# An edge strand and its neighbors: a minibinder for a DUF6934 protein

An aspartate marked this site, sitting where a loop of the target ran into an exposed β-strand. The target was a DUF6934 family protein from Sphingobacteriaceae, and its partner was a 72-residue minibinder. All structures and binding outcomes described here were computed, and none was measured.

Target sequence: MNNEGYDKVRSSRTATIEYKFTSIGKKGEIEKIIEYKEYSPDLPNIYNLGFGQLKEDGLSIDDTIRSDNGDMEKVLSTVAHTIYDFTTLYSDRIVYLRGSCPVRTRIYQIAINKHYDEIIKDYDVHGHIYIPKSENSELVSYNELFQKNKNYYGFLLVRR

Starting binder sequence: NIVVLDLDGPDEEFAERIVEELLRAERESERRGLSPAERRRVLRRVVERLRRVIEEHRRRGGPGRPNLRLVD

In silico complex, binder last:
């Protein structure tokens, strides 16, 4: 995907890497944050990509606020640019990508499907299968090589 | 374009003002419909100005050593 994204500011405050930009569209000007945080202390090379609007307290990201400004392609291009920037800076880190809800996760999956041939030039793509514990089964959680026609709970991007 | 602000200190309010100025410049360039090359030239000038602001802040005893640069 070679769509233009927003200009952005990367900050390396404390233990996190964050990118701030302003989405400009039908709802006006909305400051948005993309934040990379360690996924788990037990998995130090995996970083979760959090994306959303800065909460009113200025200290956390609300990825559940509906702030669609009619600029989804430009926003997704901006996210893709930060993934490239982050993994160029830290080439041994794996990016974990998941939406705040299944609908937002489907948006990421559709974008990956659409731009798959371009993405695999620089990344190995894996899908995360997650099936919560139920009456009849234990928790199932594993990663597999991405398949375009399969629904995933989340995605891993591994820079080659 | 990506502008990098690396903080090496506790002055959060100063850092937020720097980020606000950068975001203001980026919003203005977006509103004006500037080309990628024009946006980069504007950002280069803004970064140079803000580097001087950061240096003055340090000389007045401000904590930390913020580093500001435009990614190539």
């Amino acid at each position: 995907m070679n769509n233009e994204g927003y200009d952005k500011v990367r900050s390396s405050r404390t233990a996190t890497i964050e990118y701030k930009f302003t989405s400009i569209g039908k709802k006006g000007e909305i400051e948005k944050i993309i934040e990379y945080k360690e996924y788990s202390p037990d998995l130090p090379n995996i970083y979760n990509l959090g994306f959303g609007q800065l909460k009113e307290d200025g200290l956390s990201i609300d990825d559940t606020i509906r702030s669609d400004n009619g600029d989804m392609e430009k926003v997704l291009s901006t996210v893709a640019h930060t993934i490239y920037d982050f993994t160029t800076l830290y080439s041994d880190r794996i990016v974990y990508l998941r939406g705040s809800c299944p609908v937002r996760t489907r948006i990421y999956q559709i974008a990956i499907n659409k731009h798959y041939d371009e993405i695999i030039k620089d990344y190995d793509v894996h899908g995360h299968i997650y099936i919560p514990k139920s009456e009849n089964s234990e928790l199932v959680s594993y990663n597999e090589l991405f398949q375009k026609n399969k629904n995933y709970y989340g995605f891993l991007l591994v820079r080659r | 374009n990506i502008v990098v602000l690396d903080l090496d200190g506790p002055d959060e309010e100063f850092a937020e003002r720097i980020v606000e100025e950068l975001l203001r410049a980026e919003r203005e360039s977006e509103r004006r419909g500037l080309s990628p090359a024009e946006r980069r030239r504007v950002l280069r000038r803004v970064v140079e100005r803000l580097r001087r602001v950061i240096e003055e802040h340090r000389r007045r005893g401000g904590p930390g050593r913020p580093n500001l640069r435009l990614v190539d």

In the starting model, the binder's first strand paired with the backbone of target K8 and R10, while binder N1 met the aspartate, D7. The first helix lay across the target's sheet, and the second reached its N-terminal loop. Each variant was made from the baseline, the best design at that point, and compared with it.

## The N-terminus and the paired strand

N1→E ranked worse. The binder's terminal asparagine had hydrogen-bonded to target D7 and the backbone of K8, whereas the variant could not be placed reliably. Repulsion between glutamate and aspartate was a plausible cause.

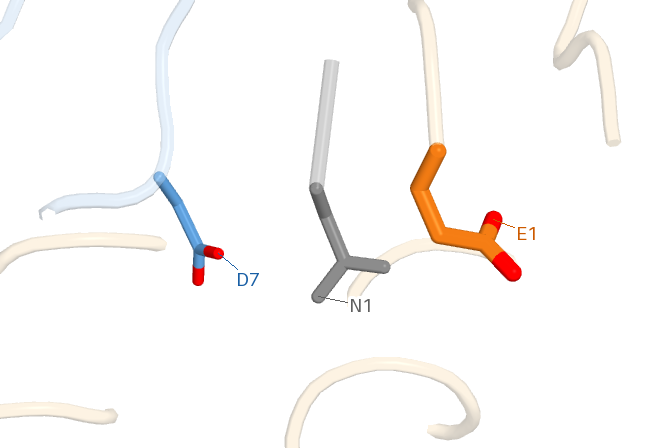
N1→E beside target D7, with the variant laid onto the earlier pose, the old side chain gray, the new one orange and the target blue. Only one of the repeated predictions is pictured each time, with dashes for its possible hydrogen bonds; the text goes by what most predictions agree on, which may be fewer bonds.

I2→L was computed to be favorable and became the baseline. In the binder's first strand, isoleucine had rested against target K8 and D85. Leucine kept both and also reached R10 and Y19, suggesting that branching farther from the backbone suited this patch.

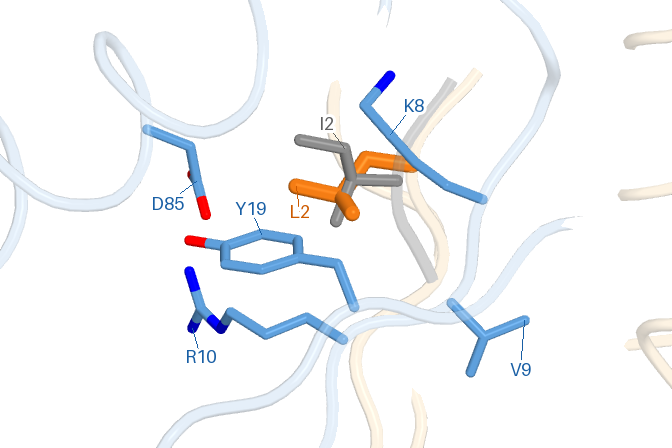
I2→L among target K8, V9, R10, Y19 and D85.

## The helices and the strand beside them

With E12→N/R27→S/L43→T, computed binding went down. In the first helix, binder E12 had formed a salt bridge with target R13, and binder R27 another with target E29. Binder L43, in the second helix, had only grazed target D7. No dependable pose emerged, possibly because both charge pairs were removed, but no single replacement could be blamed.

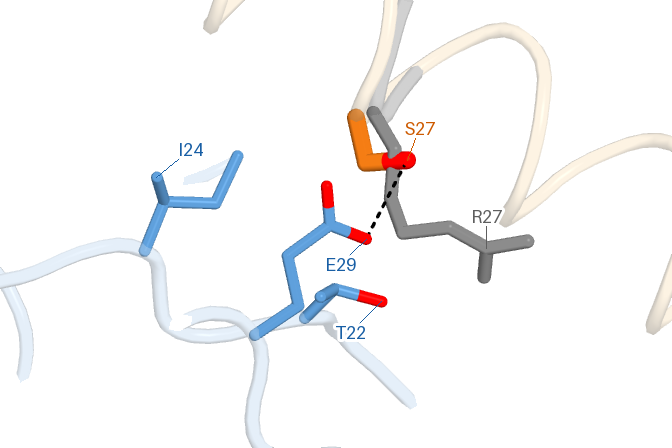
R27→S near target T22, I24 and E29.

V3→I/L7→E/E26→Y was predicted to be tolerated, with no clear gain, so the baseline stayed. Binder I3 preserved the strand pairing, and E7 lost a faint touch on target S12. On the first helix, Y26 kept contact with target D7 and K8, reached V9 and hydrogen-bonded to the K8 backbone. The separate effects may have been small or may have canceled.

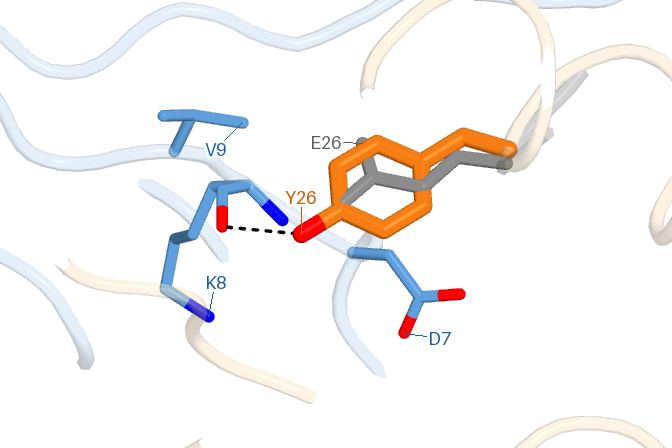
E26→Y beside target D7, K8 and V9.

## Around target D7, K8 and R10

N1→P ranked far worse. Proline removed the binder's side-chain amide next to target D7, and the model settled on no clear arrangement. The contacts alone did not explain so large a drop.

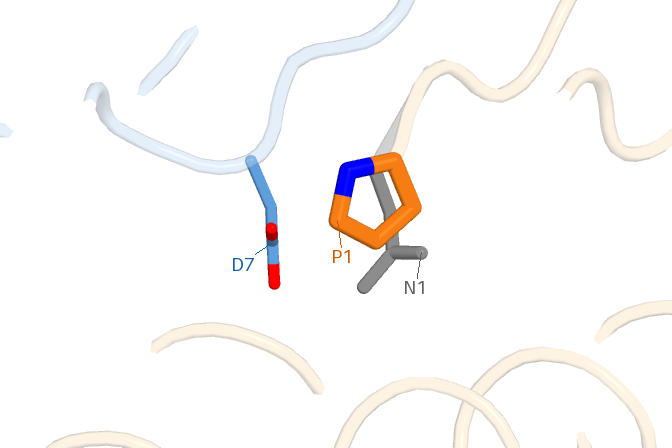
N1→P next to target D7.

L2→F was predicted to be strongly damaging. Leucine had fitted among target K8, R10, Y19 and D85, while the phenylalanine variant lacked a trustworthy pose. A broad, rigid ring probably matched this space less well than a branched aliphatic chain.

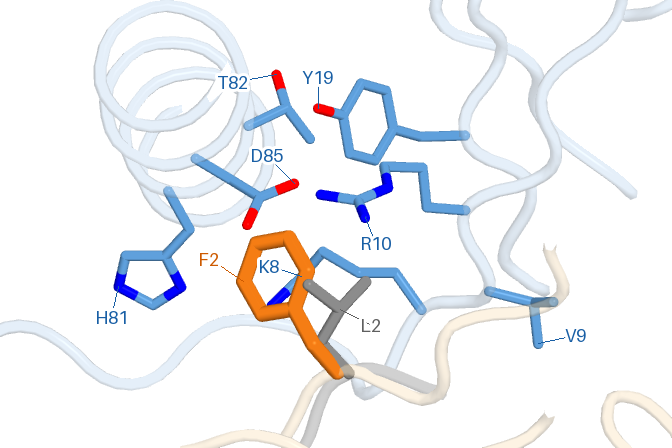
L2→F with target K8, R10, Y19, H81 and D85.

E26→I raised computed binding and was carried forward. Both side chains lay against target D7 and K8, so the benefit may have come from removing a negative charge beside the aspartate. Nearby, binder R39 settled against D7 and binder E30 came close to its like charge, while the first helix lost some packing on target F21 and E29.

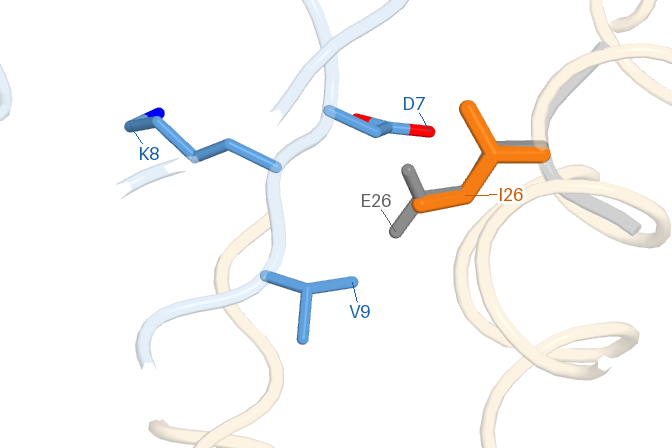
E26→I beside target D7, K8 and V9.

L5→Q was computed to be highly unfavorable. Binder L5 had paired with target R10 through its backbone, which glutamine could also do in principle, yet the variant had no reliable placement. Leucine's nonpolar side chain may have helped hold the binder's own strand in position.

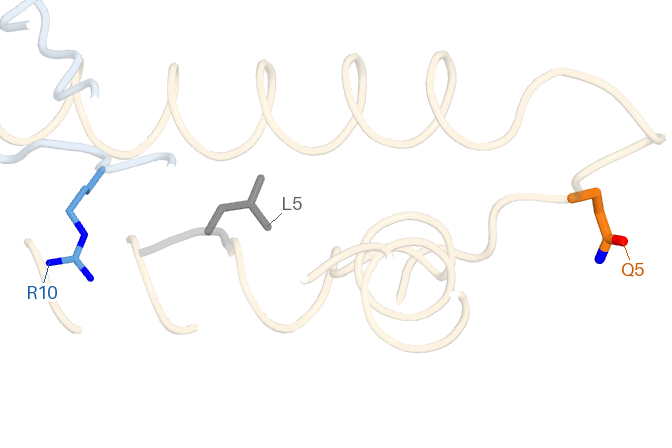
L5→Q near target R10, with the variant laid onto the earlier pose.

## The target's acidic loop

R39→Y ranked worse. From the binder's second helix, arginine had formed salt bridges with target E4 and D7. Tyrosine touched and hydrogen-bonded to D7 but offered no positive charge, a likely disadvantage against two acids. The first helix gained some packing elsewhere, while binder L2 lost target D85 and binder I26 lost target K8.

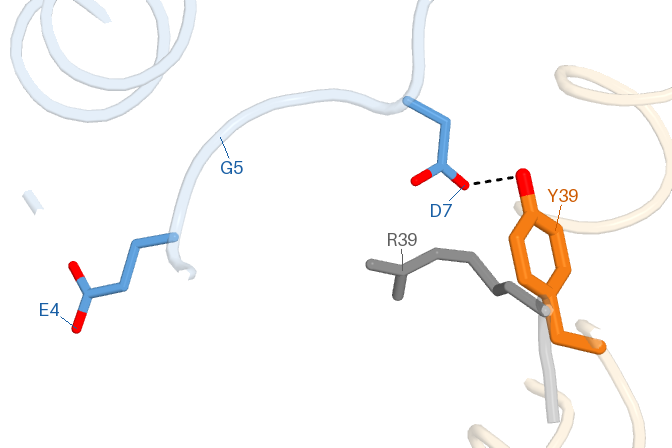
R39→Y facing target E4, G5 and D7.

## Along the strand pairing

Computed binding fell steeply with N1→R/L2→K/V4→I. The original residues had engaged target D7, the patch around K8, and R10, respectively, and the variant could not be positioned with confidence. Lysine between target K8 and R10 may have been repelled, although its effect was not isolated.

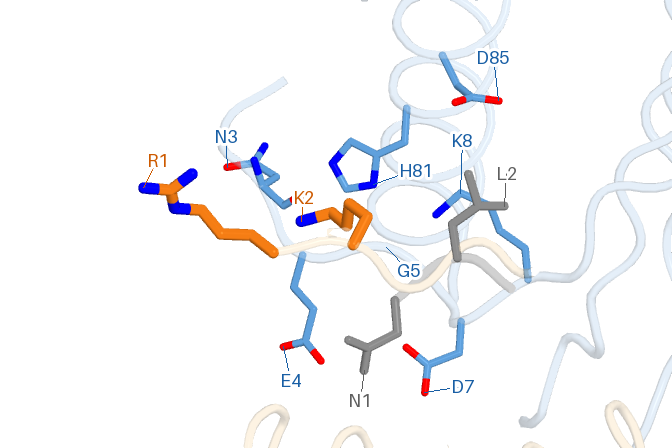
L2→K and N1→R, laid onto the earlier pose, near target E4, D7, K8, H81 and D85.

V3→W was predicted to be very harmful. Binder V3 had made backbone hydrogen bonds to target K8 and R10, and no convincing complex formed with tryptophan. Since isoleucine had preserved those bonds, the much larger indole probably lacked room.

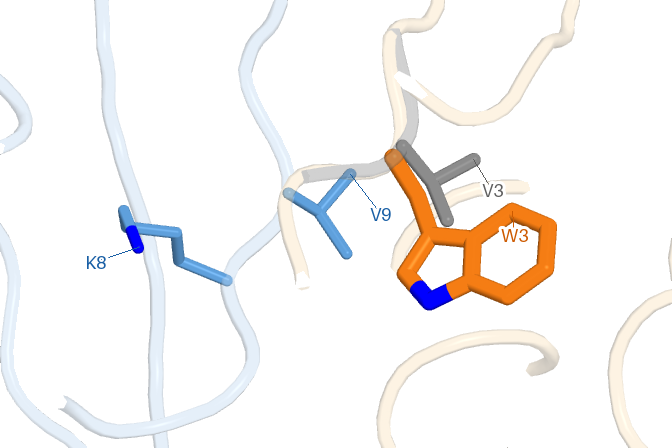
V3→W beside target K8 and V9.

L5→P ranked far worse. Leucine's backbone pairing with target R10 gave way to an uncertain pose. Within a strand, proline lacks an amide hydrogen and distorts the backbone. Given the glutamine result, losing the leucine side chain may also have mattered.

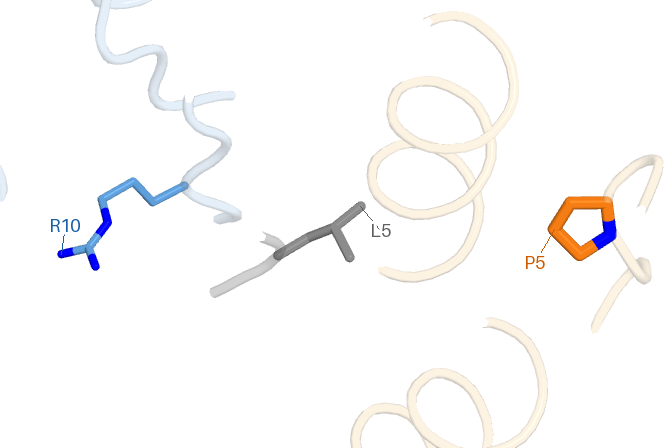
L5→P near target R10, with the variant laid onto the earlier pose.

L7→E, now alone, was predicted to be helpful and joined the baseline. Leucine at this strand position had no lasting contact with the target, and glutamate only brushed target S12. Elsewhere, binder R27 regained packing with target E29, and binder R39 lost its packing with target D7. These small shifts did not explain the gain.

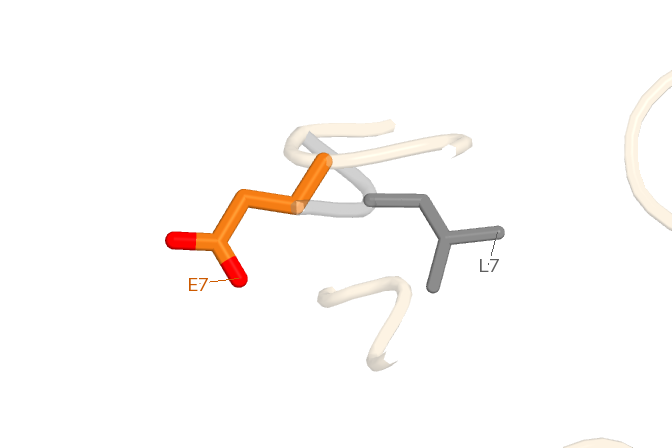
L7→E, with no target residue close enough to be drawn.

## The face of the first helix

L23→M/I26→M was computed to be favorable, and both replacements were kept. Binder L23 had touched target V9, K20 and F21, and methionine there exchanged V9 for E31. Binder M26 retained target D7 and K8 and added V9. Binder D6 also gained a hydrogen bond to target S12, while binder V19 left target V9. Flexible, unbranched side chains may have followed the sheet more closely, though neither methionine was tested alone.

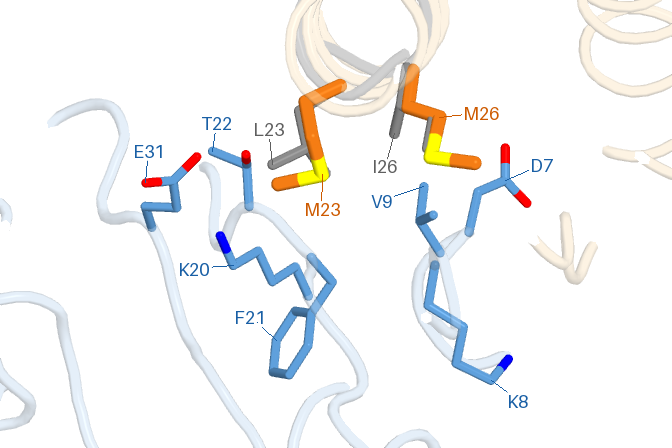
L23→M and I26→M against target D7, K8, V9, K20, F21, T22 and E31.

## The N-terminus and the rim of the site

L2→F, repeated on this baseline, again ranked far worse. This time a pose was available: the ring kept target K8, Y19 and D85 and reached H81, but lost leucine's contact with R10. That shift supported the inference that shape mattered more here than nonpolar bulk.

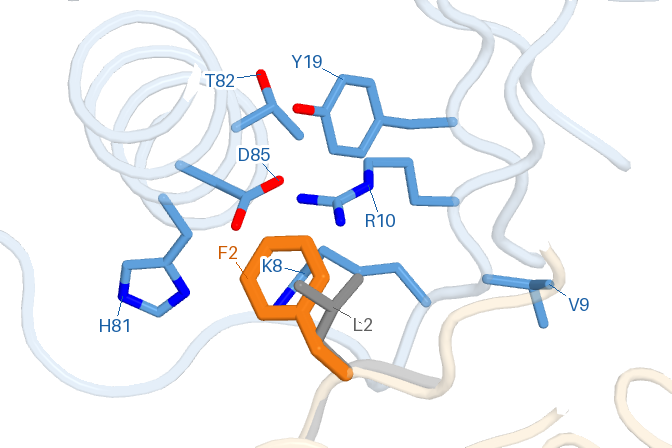
L2→F among target K8, R10, Y19, H81 and D85.

N1→P, also repeated, was now predicted to be harmless but no better, and was not adopted. Proline lost asparagine's hydrogen bonds to target D7, yet still lay against it and kept the backbone bond to K8. Binder D6 lost its bond to target S12. The contrast with the earlier proline variant suggested that the intervening replacements had made the interface less dependent on asparagine.

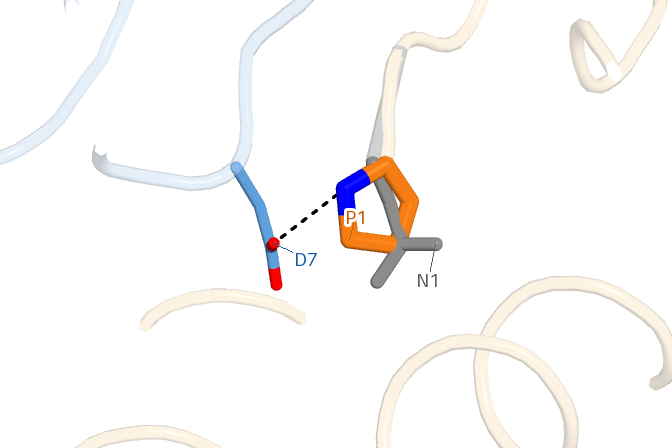
N1→P beside target D7.

N1→P/R31→K/P36→W was predicted to be advantageous and became the baseline. On the first helix, K31 preserved arginine's salt bridge with target E29 and added packing against I24 and E29. On the second, P36 had scarcely reached target E4, whereas tryptophan lay against it and formed a hydrogen bond. Binder P1 behaved as in the preceding variant, binder V19 regained target V9, and binder L43 left target D7. Because N1→P alone had been neutral, the gain probably involved K31, W36 or both.

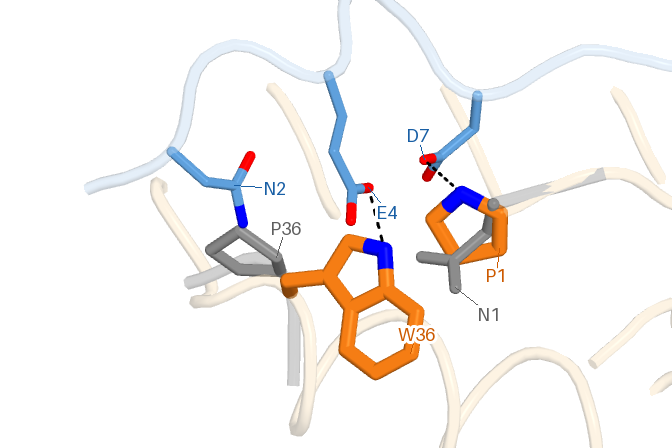
N1→P and P36→W near target N2, E4 and D7.

## The assembled interface

This last variant was the best overall, carrying N1→P/I2→L/L7→E/L23→M/E26→M/R31→K/P36→W. It ranked far better than the starting design, and its interface was predicted with confidence.

Final binder sequence: PLVVLDEDGPDEEFAERIVEELMRAMRESEKRGLSWAERRRVLRRVVERLRRVIEEHRRRGGPGRPNLRLVD

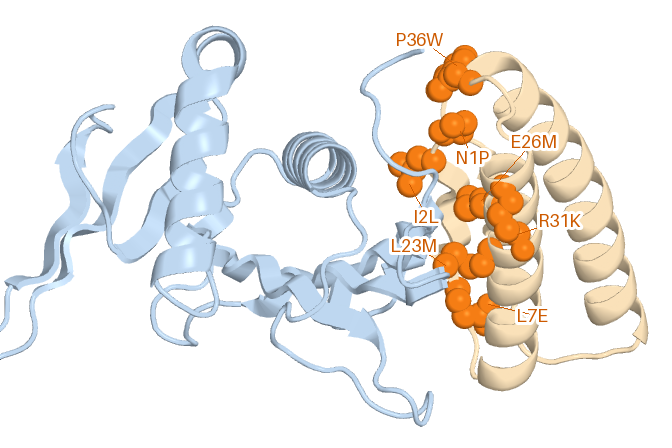
The whole final complex, with the target pale blue, the binder pale orange and side chains that differ from the start shown as orange spheres.

The predictions favored a binder strand paired with target K8 and R10. Along it, they preferred leucine at binder position 2 against target K8 and Y19, a compact branched residue at position 3, and leucine at position 5. Glutamate at position 7 helped for reasons the contacts left unclear.

On the first helix, they favored flexible nonpolar side chains at positions 23 and 26, flanked by charge pairs: binder E12 with target R13, binder R27 and K31 with target E29, and binder E30 with target K74. None of those pairs was tested alone. Facing the target's acidic loop, arginine was preferred to tyrosine at position 39, and tryptophan at position 36 belonged to a favorable combination.

The choices to avoid, by these predictions, were glutamate at binder position 1 beside target D7, large aromatic rings at positions 2 and 3, and glutamine or proline at position 5. Proline at position 1 depended on its setting and was tolerated only after other parts of the interface had changed.